Editing an antibody Fv against AMMECR1 domain-containing protein, one trial at a time

The target is AMMECR1 domain-containing protein, and the binder is an antibody Fv with a heavy and a light chain, each numbered sequentially from its first residue.

Target sequence: MKDVSLLVEFEDGTNYLDWEVGIHGVWIEFKDNNGRKKTATYLPEVAKEQGWTKQKAIDSLLRKGGYRGTITQEFLDAVILTRYQSKKAKVTYQEYLETC

Starting design: VH: EVKLVESGGGLVKPGGSLKLSCAASGFTSKLFRMSWIRQTPEKRLEWVATIESEFGLIYYPDSVKGRFTISKDNARNTLYLQMSSLRSGDTALYYCTRYDLKLGYTEVWGQGTTVTVSS VL: DVLMTQTPLSLPVSLGDQASISCRSSQSLLLSNGNSNLEWYLQKPGQSPKLLIYKSSNRASGVPDRFSGSGSGTDFTLKISRVEAEDLGVYYCFQSVHIPFTFGSGTKLEIK

Modelled complex:
Amino acid sequence: MKDVSLLVEFEDGTNYLDWEVGIHGVWIEFKDNNGRKKTATYLPEVAKEQGWTKQKAIDSLLRKGGYRGTITQEFLDAVILTRYQSKKAKVTYQEYLETC
Amino acid sequence: EVKLVESGGGLVKPGGSLKLSCAASGFTSKLFRMSWIRQTPEKRLEWVATIESEFGLIYYPDSVKGRFTISKDNARNTLYLQMSSLRSGDTALYYCTRYDLKLGYTEVWGQGTTVTVSS
Amino acid sequence: DVLMTQTPLSLPVSLGDQASISCRSSQSLLLSNGNSNLEWYLQKPGQSPKLLIYKSSNRASGVPDRFSGSGSGTDFTLKISRVEAEDLGVYYCFQSVHIPFTFGSGTKLEIK
Repeated sequence: MKDVSLLVEFEDGTNYLDWEVGIHGVWIEFKDNNGRKKTATYLPEVAKEQGWTKQKAIDSLLRKGGYRGTITQEFLDAVILTRYQSKKAKVTYQEYLETC
Repeated sequence: EVKLVESGGGLVKPGGSLKLSCAASGFTSKLFRMSWIRQTPEKRLEWVATIESEFGLIYYPDSVKGRFTISKDNARNTLYLQMSSLRSGDTALYYCTRYDLKLGYTEVWGQGTTVTVSS
Repeated sequence: DVLMTQTPLSLPVSLGDQASISCRSSQSLLLSNGNSNLEWYLQKPGQSPKLLIYKSSNRASGVPDRFSGSGSGTDFTLKISRVEAEDLGVYYCFQSVHIPFTFGSGTKLEIK
């Protein structure tokens, strides 16, 4: 029996650190070296399972989203962060049959 | 302005299959979920399927799980519902909807496409 | 499944009356941020549902201020302070907090 995660409570962060490890997933928007908009996200459990600090999680997420440049404080200040949470939902009869 | 247009409805026999399409336009945000909602002849509204494609999440109620598949073609900005093993209880007007995750409400409904399952 | 119970199922009114529609959920729709994710829709004949109220009490864009939503948790109310002809149709409540997402059975607002 598997839980299904529903994503809820999307909120604007005031900065790239305005979230809590173990509580929030993070969705970021940033510009690469060519000015192209990029996005990336980690679900709420990822940073906790990796043992990351907020800074390490954001650095990793920027690389996941394809940013290859130097991560400066000025760049980090321009990152747009949205935080969210997940809510577990119980697996139903049909989904159970498929996992057996 | 976001606009959704459903197509692909029709008459099918029980046990048959049908693929619905929902063409989306006018929206660029990636923080959304899209759903299929159906309205029965008795005017009840029933949720059918949801995709949060930017997060890799898909949900179904038990009544359609294993028979219906939701998918999205990002290049064409089109949502699909592949329906199989159709039953008379699947007869309905099928709507496509778009929910804005940040604003936290359903932003738009399409006009619907009718599926009739009859022998 | 979360059962959404609307009352009344039919609400005959005269134009200019106040109307009140109830929606009760079998489980709390309250989220940790204090919002209750409950939406109200109006469906006019031949049209798709149109959003009126979101997060229990917020009017959607373009919705007249004679519509108001209230409630939290499990008990929700939609009020129309002075019913106009354009308000006639079927009203639905909707929750998207618990899977499966569920609608109320509808309340038909009609002229007596």

Nobody has measured binding for these designs; the structures and the outcomes alike are computed predictions.

Trial 1 makes heavy R33K + heavy L57I in the starting design. Introduce the pair and what you get is a predicted decline in binding. Heavy Arg33, in CDR-H1, uses its side chain to hydrogen-bond the backbone of target Leu7; Lys33 has no lasting contact. Heavy Ile57, in CDR-H2, still rests against Leu7 as Leu57 did. The pose also shifts, and light Ile99 loses target Ala89. The likeliest reason is the lost hydrogen bond, since lysine keeps the positive charge but not the contact. The starting design stays the best design so far.

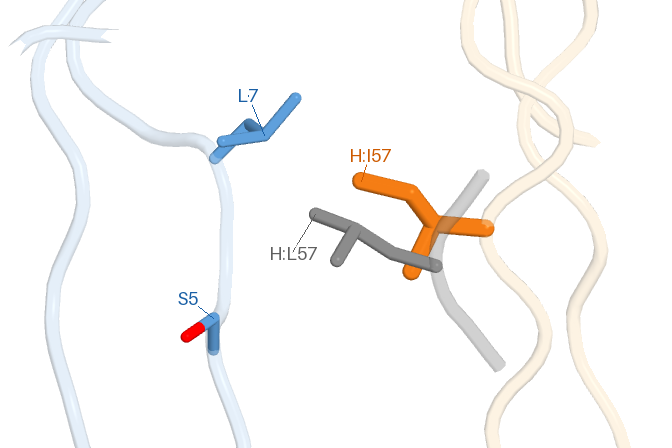
Close-up of heavy L57I, with the old side chain in gray, the new one in orange, and target Ser5 and Leu7 in blue. Only one of the repeated predictions is pictured each time, with dashes for its possible hydrogen bonds; the description keeps to bonds found in a majority of the models.

Trial 2 makes heavy L101E + light L31I. The modeled complex suggests that this pair, versus the best design so far, loosens binding to the target by a wide margin. Heavy Leu101, in CDR-H3, lies against target Phe10, and light Leu31, in CDR-L1, against target Glu9. The model cannot place either new residue dependably. A charged glutamate probably suits the greasy ring of Phe10 poorly, though the light edit could share the blame. Neither edit is kept.

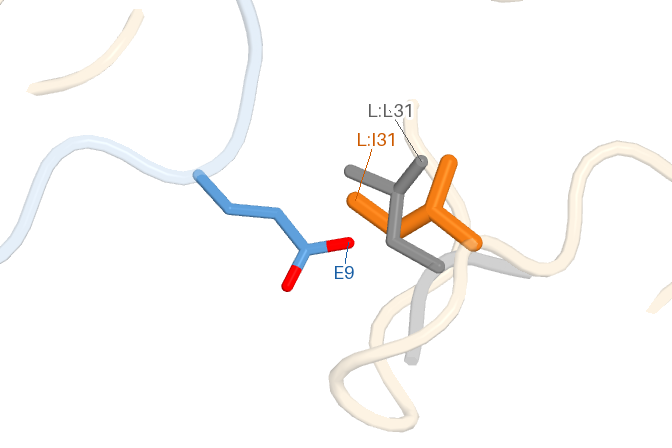
Close-up of light L31I, laid onto the earlier design's pose, with target Glu9.

Trial 3 makes heavy F55Y + heavy K102E + light S96R. Against the target, the predicted effect is strongly unfavorable. Heavy Phe55, in CDR-H2, nestles among target Leu7, Phe10, Trp27, Thr41 and Tyr84. Heavy Lys102, in CDR-H3, touches Asp12 and Thr82 and forms a salt bridge with Asp12, while light Ser96 only grazes Leu6. None of the three replacements gets a reliable position. Glutamate at 102 would set negative against negative at Asp12, a plausible cause, but the trial cannot separate it from the others. The best design so far is unchanged.

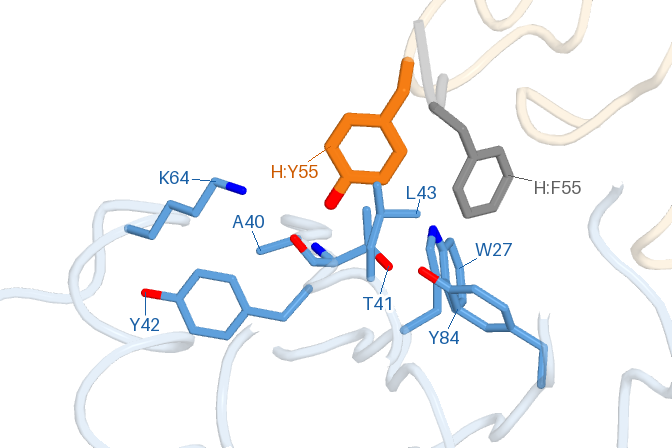
Close-up of heavy F55Y, laid onto the earlier design's pose, with target Trp27, Thr41 and Tyr84 among the residues drawn.

Trial 4 makes heavy E52Y + heavy E54N, both in CDR-H2. Predicted affinity for the target, with the best design so far as reference, is roughly maintained. Tyr52 keeps Glu52's contact with target Leu7, and Asn54 settles against Trp27, where Glu54 had only brushed Thr41. The pose shifts: light Ile99 trades Ala89 for Val4, heavy Leu31 loses Thr82, and light Leu31 loses Glu9. Gains and losses may offset each other. With no clear improvement, the edits are not carried forward.

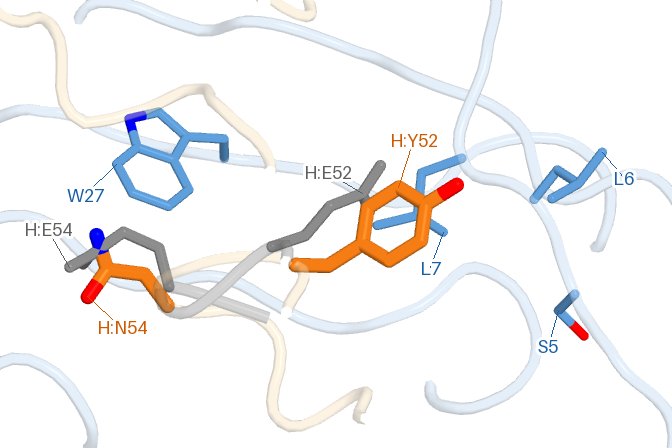
Close-up of heavy E52Y and heavy E54N, with target Ser5, Leu6, Leu7 and Trp27.

Trial 5 makes heavy R33K + light S32D + light F101L. Introduce these three and what you get is a large predicted decline in binding. Heavy Arg33 holds the backbone of target Leu7. Light Ser32, in CDR-L1, hydrogen-bonds Glu9 through both its backbone and its side chain, and light Phe101, in CDR-L3, lies against Leu6. All three new residues lack a trustworthy placement. An aspartate facing Glu9 probably brings repulsion between like charges, though the other two edits also alter contact residues. The design before this trial is retained.

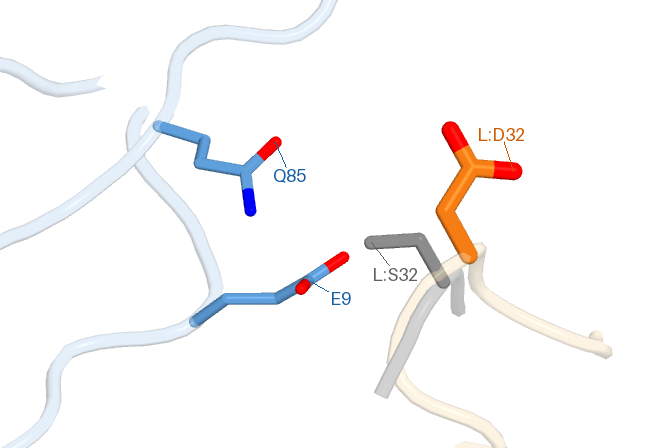
Close-up of light S32D, laid onto the earlier design's pose, with target Glu9 and Gln85.

Trial 6 makes heavy K102R + light L31H + light S32Y. The modeled complex suggests that this set, versus the best design so far, greatly loosens binding to the target. Arg102 preserves the positive charge that Lys102 offers Asp12, so charge alone does not account for the result. On the light chain, Leu31 and Ser32 both meet Glu9, and tyrosine is much larger than serine, which may disturb that small polar contact. The model is unsure where any of the three new side chains goes. None is kept.

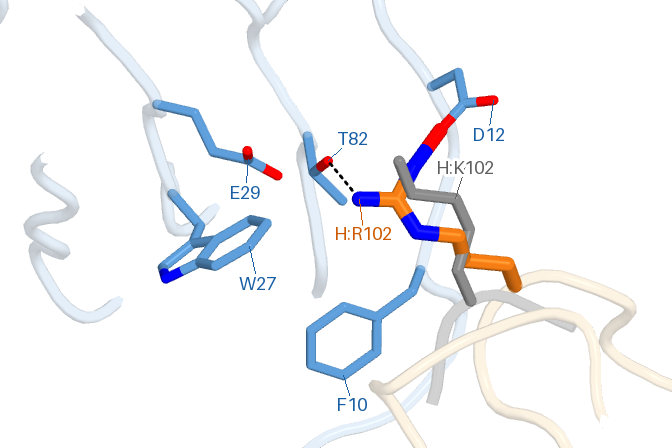
Close-up of heavy K102R, with target Phe10, Asp12, Trp27, Glu29 and Thr82.

Trial 7 makes heavy E54H + light L31H + light H98D. Against the target, this is predicted to be strongly unfavorable. Of the three original residues, only light Leu31 has a solid contact, with Glu9; heavy Glu54 skims Thr41 and light His98 skims Lys87. The replacements have no dependable positions. An aspartate near Lys87 might even have looked promising on charge, so the contacts do not really explain the size of the drop. The starting design remains the best so far.

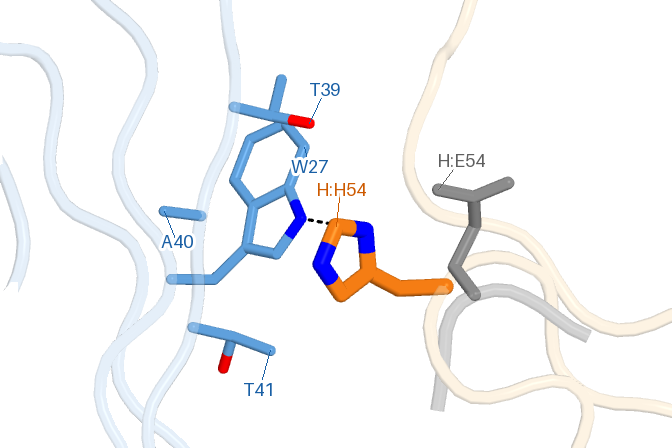
Close-up of heavy E54H, with target Trp27, Thr39, Ala40 and Thr41.

Trial 8 makes heavy E52F + light S56A. Predicted affinity for the target, with the best design so far as reference, increases. Glu52 touches target Leu7; Phe52 covers both Leu6 and Leu7. Light residue 56, in CDR-L2, has no lasting target contact before or after. A greasy, uncharged ring probably suits two leucines better than a glutamate does, though the edits were not tested apart. Both are carried forward, and this becomes the best design so far.

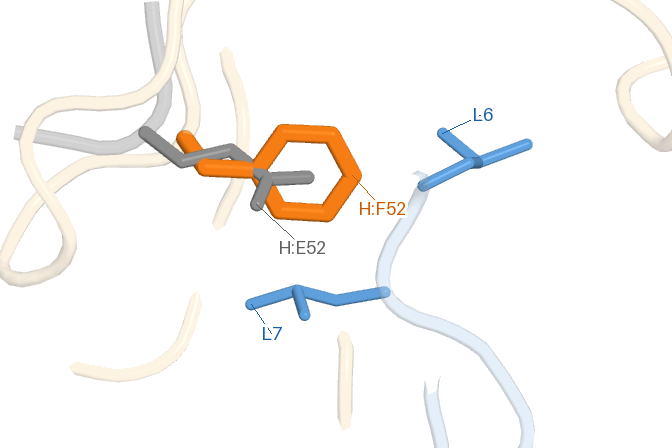
Close-up of heavy E52F, with target Leu6 and Leu7.

Trial 9 makes heavy F52W + heavy G56R + light L31W. Introduce them and what you get is a predicted decline in binding. Heavy Trp52 leaves Leu6 and Leu7 for Phe10, while heavy residue 56 makes only glancing contact, first with Tyr96 and then with Cys100. Light Trp31 reaches Val8 and Lys87 as well as Glu9, and light Asn35 and Lys55 gain polar contacts with Glu9. Yet light Ser32 loses its hydrogen bonds to Glu9, as does the backbone of light Asn33. The larger tryptophans may displace contacts that already worked. Phe52, Gly56 and light Leu31 stay.

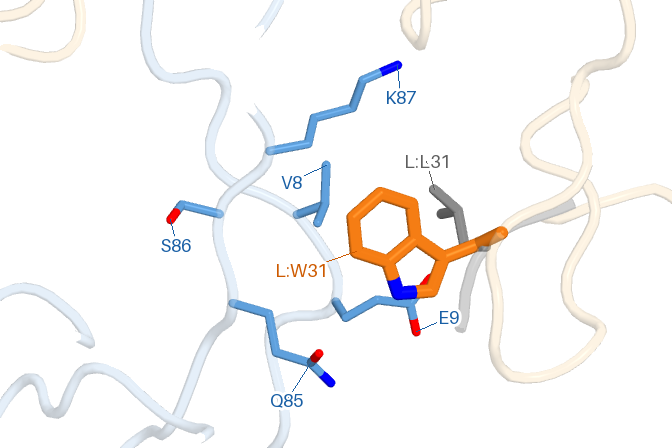
Close-up of light L31W, with target Val8, Glu9, Gln85, Ser86 and Lys87.

Trial 10 makes heavy L31Y + heavy I58R. The modeled complex suggests that the pair, versus the best design so far, loosens binding to the target severely. Heavy Leu31, in CDR-H1, fits against Phe10, Trp27 and Thr82, and heavy Ile58, in CDR-H2, against Leu97. Neither replacement is placed with any certainty. Arginine brings charge to a contact between two greasy residues, and tyrosine is bulkier than leucine; either could be responsible. Both edits are dropped.

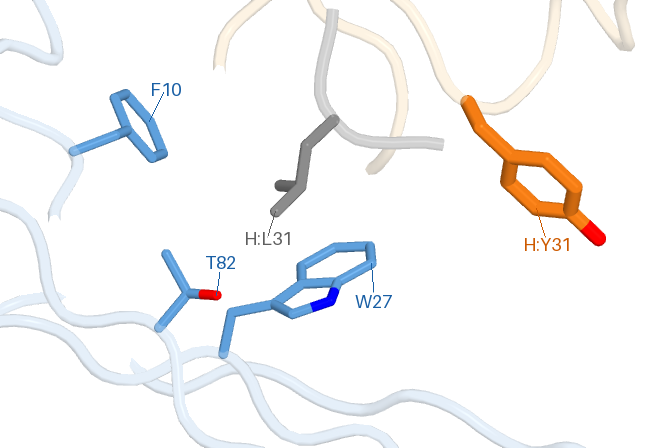
Close-up of heavy L31Y, laid onto the earlier design's pose, with target Phe10, Trp27 and Thr82.

Trial 11 makes heavy Y59F + heavy L101Y. Against the target, the prediction is strongly unfavorable. Heavy Tyr59, in CDR-H2, lies along Val4, Ser5 and Leu6, and its side chain hydrogen-bonds the backbone of Ser5. Phenylalanine keeps the ring but lacks the hydroxyl, so it cannot make that bond. Heavy Leu101 meanwhile gives up its place against Phe10 to a larger, more polar residue. The model settles on no firm position for either, and the two effects cannot be separated. The best design so far stands.

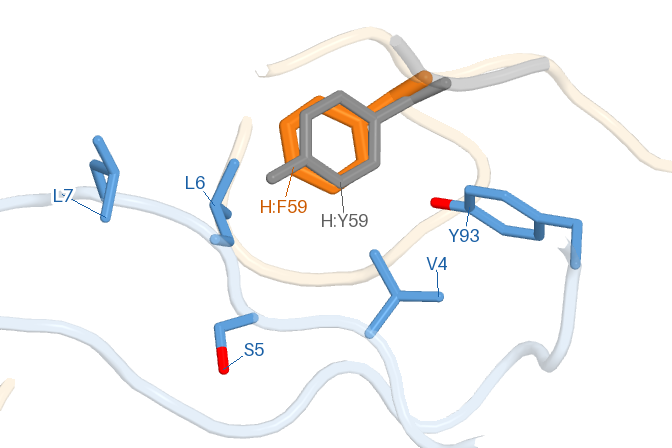
Close-up of heavy Y59F, laid onto the earlier design's pose, with target Val4, Ser5, Leu6, Leu7 and Tyr93.

Trial 12 makes heavy F55D + heavy Y59R + light P100L. Predicted affinity for the target, with the best design so far as reference, decreases sharply. Aspartate replaces the ring that sits among Leu7, Phe10, Trp27, Thr41 and Tyr84, and arginine replaces the one along Val4, Ser5 and Leu6. Light Pro100 had no lasting contact to lose. Putting charge where two aromatic rings had been is a likely cause, although none of the new residues is confidently positioned. All three edits are rejected.

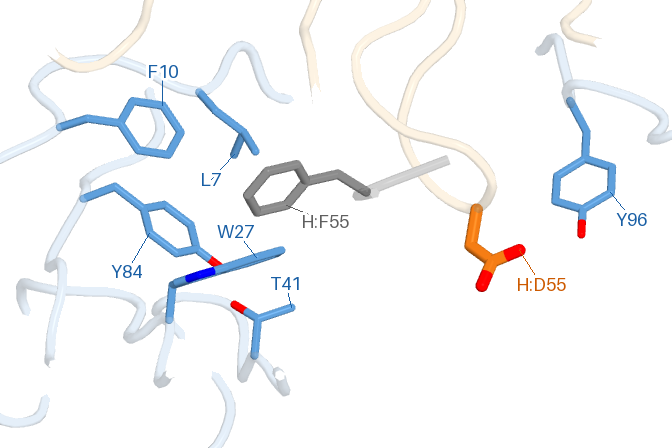
Close-up of heavy F55D, laid onto the earlier design's pose, with target Leu7, Phe10, Trp27, Thr41, Tyr84 and Tyr96.

Trial 13 makes heavy L31V + heavy L57P. Introduce the two and what you get is a large predicted decline in binding. Valine is shorter than the leucine that reaches Phe10, Trp27 and Thr82, so it may fill that space less well. Proline at 57 replaces a leucine touching Leu7 and also restricts the backbone. Where the new residues sit is uncertain, and either edit could be to blame. The previous design is kept.

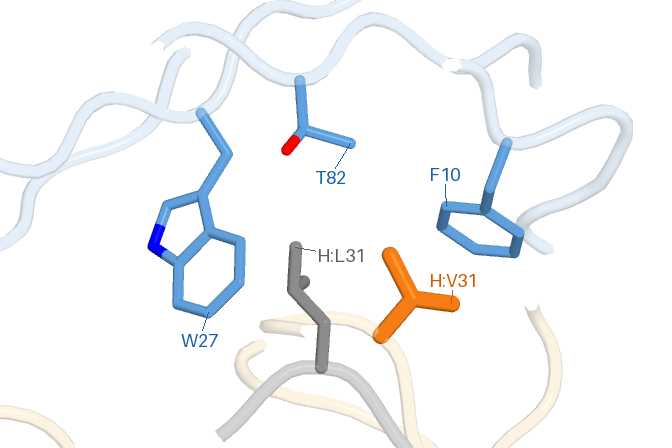
Close-up of heavy L31V, with target Phe10, Trp27 and Thr82.

Trial 14 makes heavy K102S + light L31Y. The modeled complex suggests that this pair, versus the best design so far, loosens binding to the target. Heavy Ser102 only grazes Asp12 and Thr82, and having no charge it cannot replace lysine's salt bridge with Asp12. Light Tyr31 gains Val8 while keeping Glu9. The pose shifts: heavy Lys65 picks up Thr92, but heavy Glu54 and Phe55 lose Trp27, and heavy Tyr59 loses Val4. The missing salt bridge is a reasonable suspect. Neither edit is adopted.

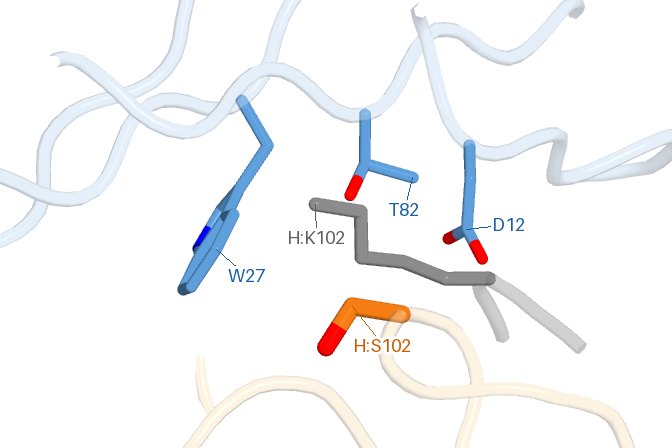
Close-up of heavy K102S, with the old binder laid onto the new pose, and target Asp12, Trp27 and Thr82.

Trial 15 makes heavy Y59L + heavy L101V. Against the target, the predicted effect is strongly unfavorable. Leucine at 59 has neither tyrosine's ring nor the hydroxyl needed to bond Ser5's backbone, and valine at 101 offers Phe10 a smaller greasy surface. The model gives no clear position for either. These losses plausibly add up, but their shares are unknown. Tyr59 and Leu101 remain.

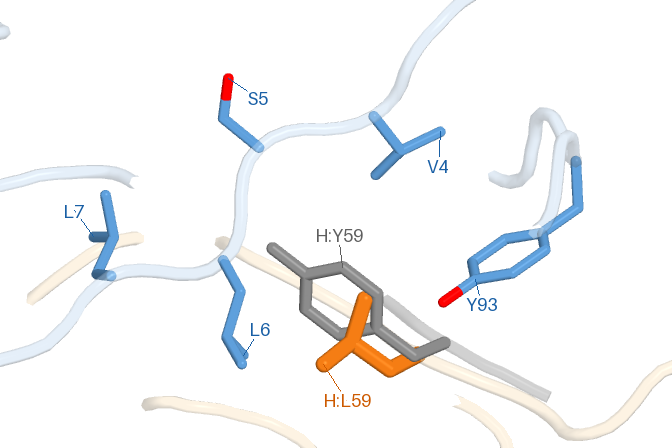
Close-up of heavy Y59L, laid onto the earlier design's pose, with target Val4, Ser5, Leu6, Leu7 and Tyr93.

Trial 16 makes heavy L31T + heavy F55S. Predicted affinity for the target, with the best design so far as reference, falls steeply. Both edits put small, polar side chains where larger greasy ones had met Phe10 and Trp27, and Phe55 had also covered Leu7, Thr41 and Tyr84. Losing that greasy surface is the probable reason, though the new residues are not reliably placed. The best design so far does not change.

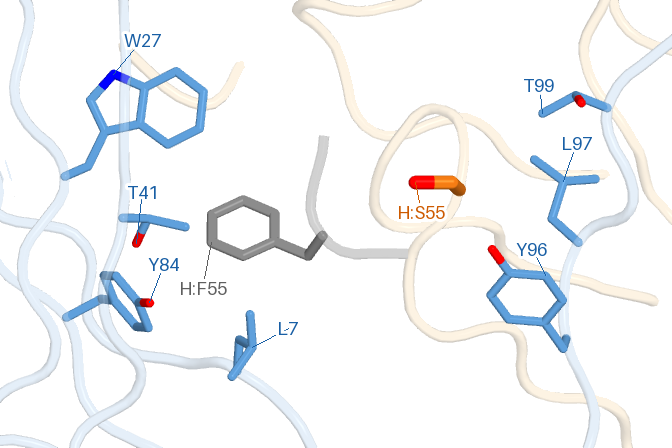
Close-up of heavy F55S, laid onto the earlier design's pose, with target Leu7, Trp27, Thr41 and Tyr84 among the residues drawn.

Trial 17 makes heavy K30D + heavy Y105R + light V97I. Introduce the three and what you get is a predicted improvement in binding. Heavy Asp30, in CDR-H1, still touches Trp27 as Lys30 did, and adds a salt bridge with target Lys37. Heavy residue 105, in CDR-H3, has no lasting contact either way. Light Ile97, in CDR-L3, stays against Lys87 but loses its backbone hydrogen bond there, and light Asn33 loses one to Glu9. Swapping a positive charge for a negative one near Lys37 is the likeliest gain, though it was not tested alone. All three edits are carried forward.

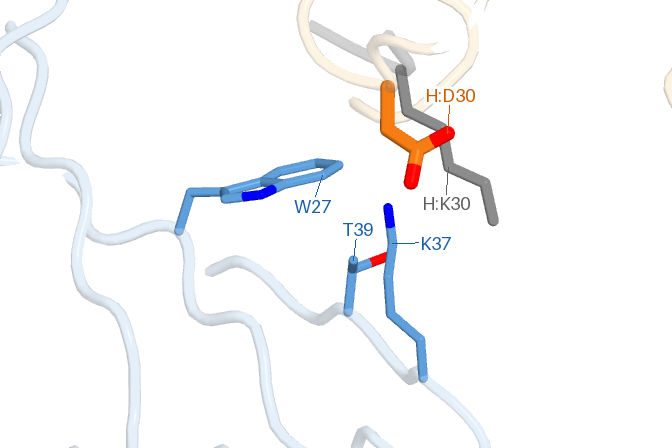
Close-up of heavy K30D, with target Trp27, Lys37 and Thr39.

The overall best design is therefore the one from trial 17, which combines heavy E52F, K30D and Y105R with light S56A and V97I. It is predicted to bind far better than the start, with moderate confidence in its modeled interface.

Final design: VH: EVKLVESGGGLVKPGGSLKLSCAASGFTSDLFRMSWIRQTPEKRLEWVATIFSEFGLIYYPDSVKGRFTISKDNARNTLYLQMSSLRSGDTALYYCTRYDLKLGRTEVWGQGTTVTVSS VL: DVLMTQTPLSLPVSLGDQASISCRSSQSLLLSNGNSNLEWYLQKPGQSPKLLIYKASNRASGVPDRFSGSGSGTDFTLKISRVEAEDLGVYYCFQSIHIPFTFGSGTKLEIK

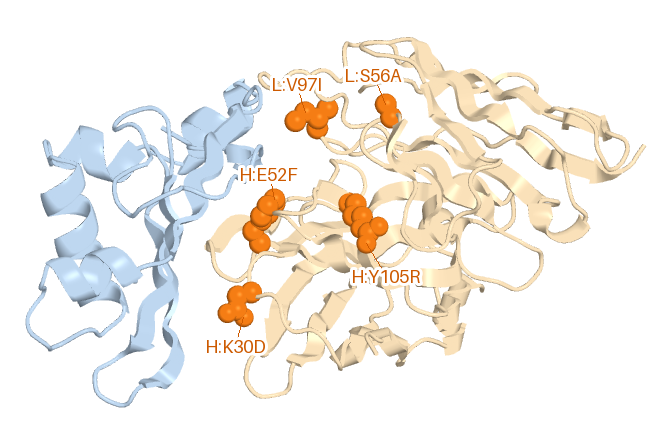
The whole final complex, with the target in pale blue, the binder in pale orange, and the side chains that differ from the start as orange spheres.

What does this target want from a binder? The predictions favor a greasy heavy-chain core. Heavy Phe55 sits at its center, among Leu7, Phe10, Trp27, Thr41 and Tyr84; tyrosine, aspartate and serine there all came with large predicted losses. Heavy Leu31 and Leu101 meet Phe10, and every substitute tried, whether larger, smaller or more polar, did badly too. At heavy 52, phenylalanine over Leu6 and Leu7 looks best, with tyrosine roughly equal to the original glutamate and tryptophan worse than phenylalanine. Heavy Tyr59 seems to need both its ring and its hydroxyl.

Around that core, charge should be matched. The predictions favor a negative side chain at heavy 30, facing Lys37, and lysine at heavy 102, facing Asp12; even arginine fared poorly at 102, in company with other edits. Heavy Arg33 is worth keeping for its bond to Leu7's backbone. On the light chain, a small, uncharged, polar residue at 32 suits Glu9, and leucine at 31 has outlasted isoleucine, histidine, tryptophan and tyrosine.

Avoid, then, charge against the greasy patch, negative charge near Glu9 or Asp12, and extra bulk that gains new contacts at the expense of established ones. Hold these lessons with some doubt: every trial changed at least two residues at once, so no single edit has been proven responsible, even in the predictions.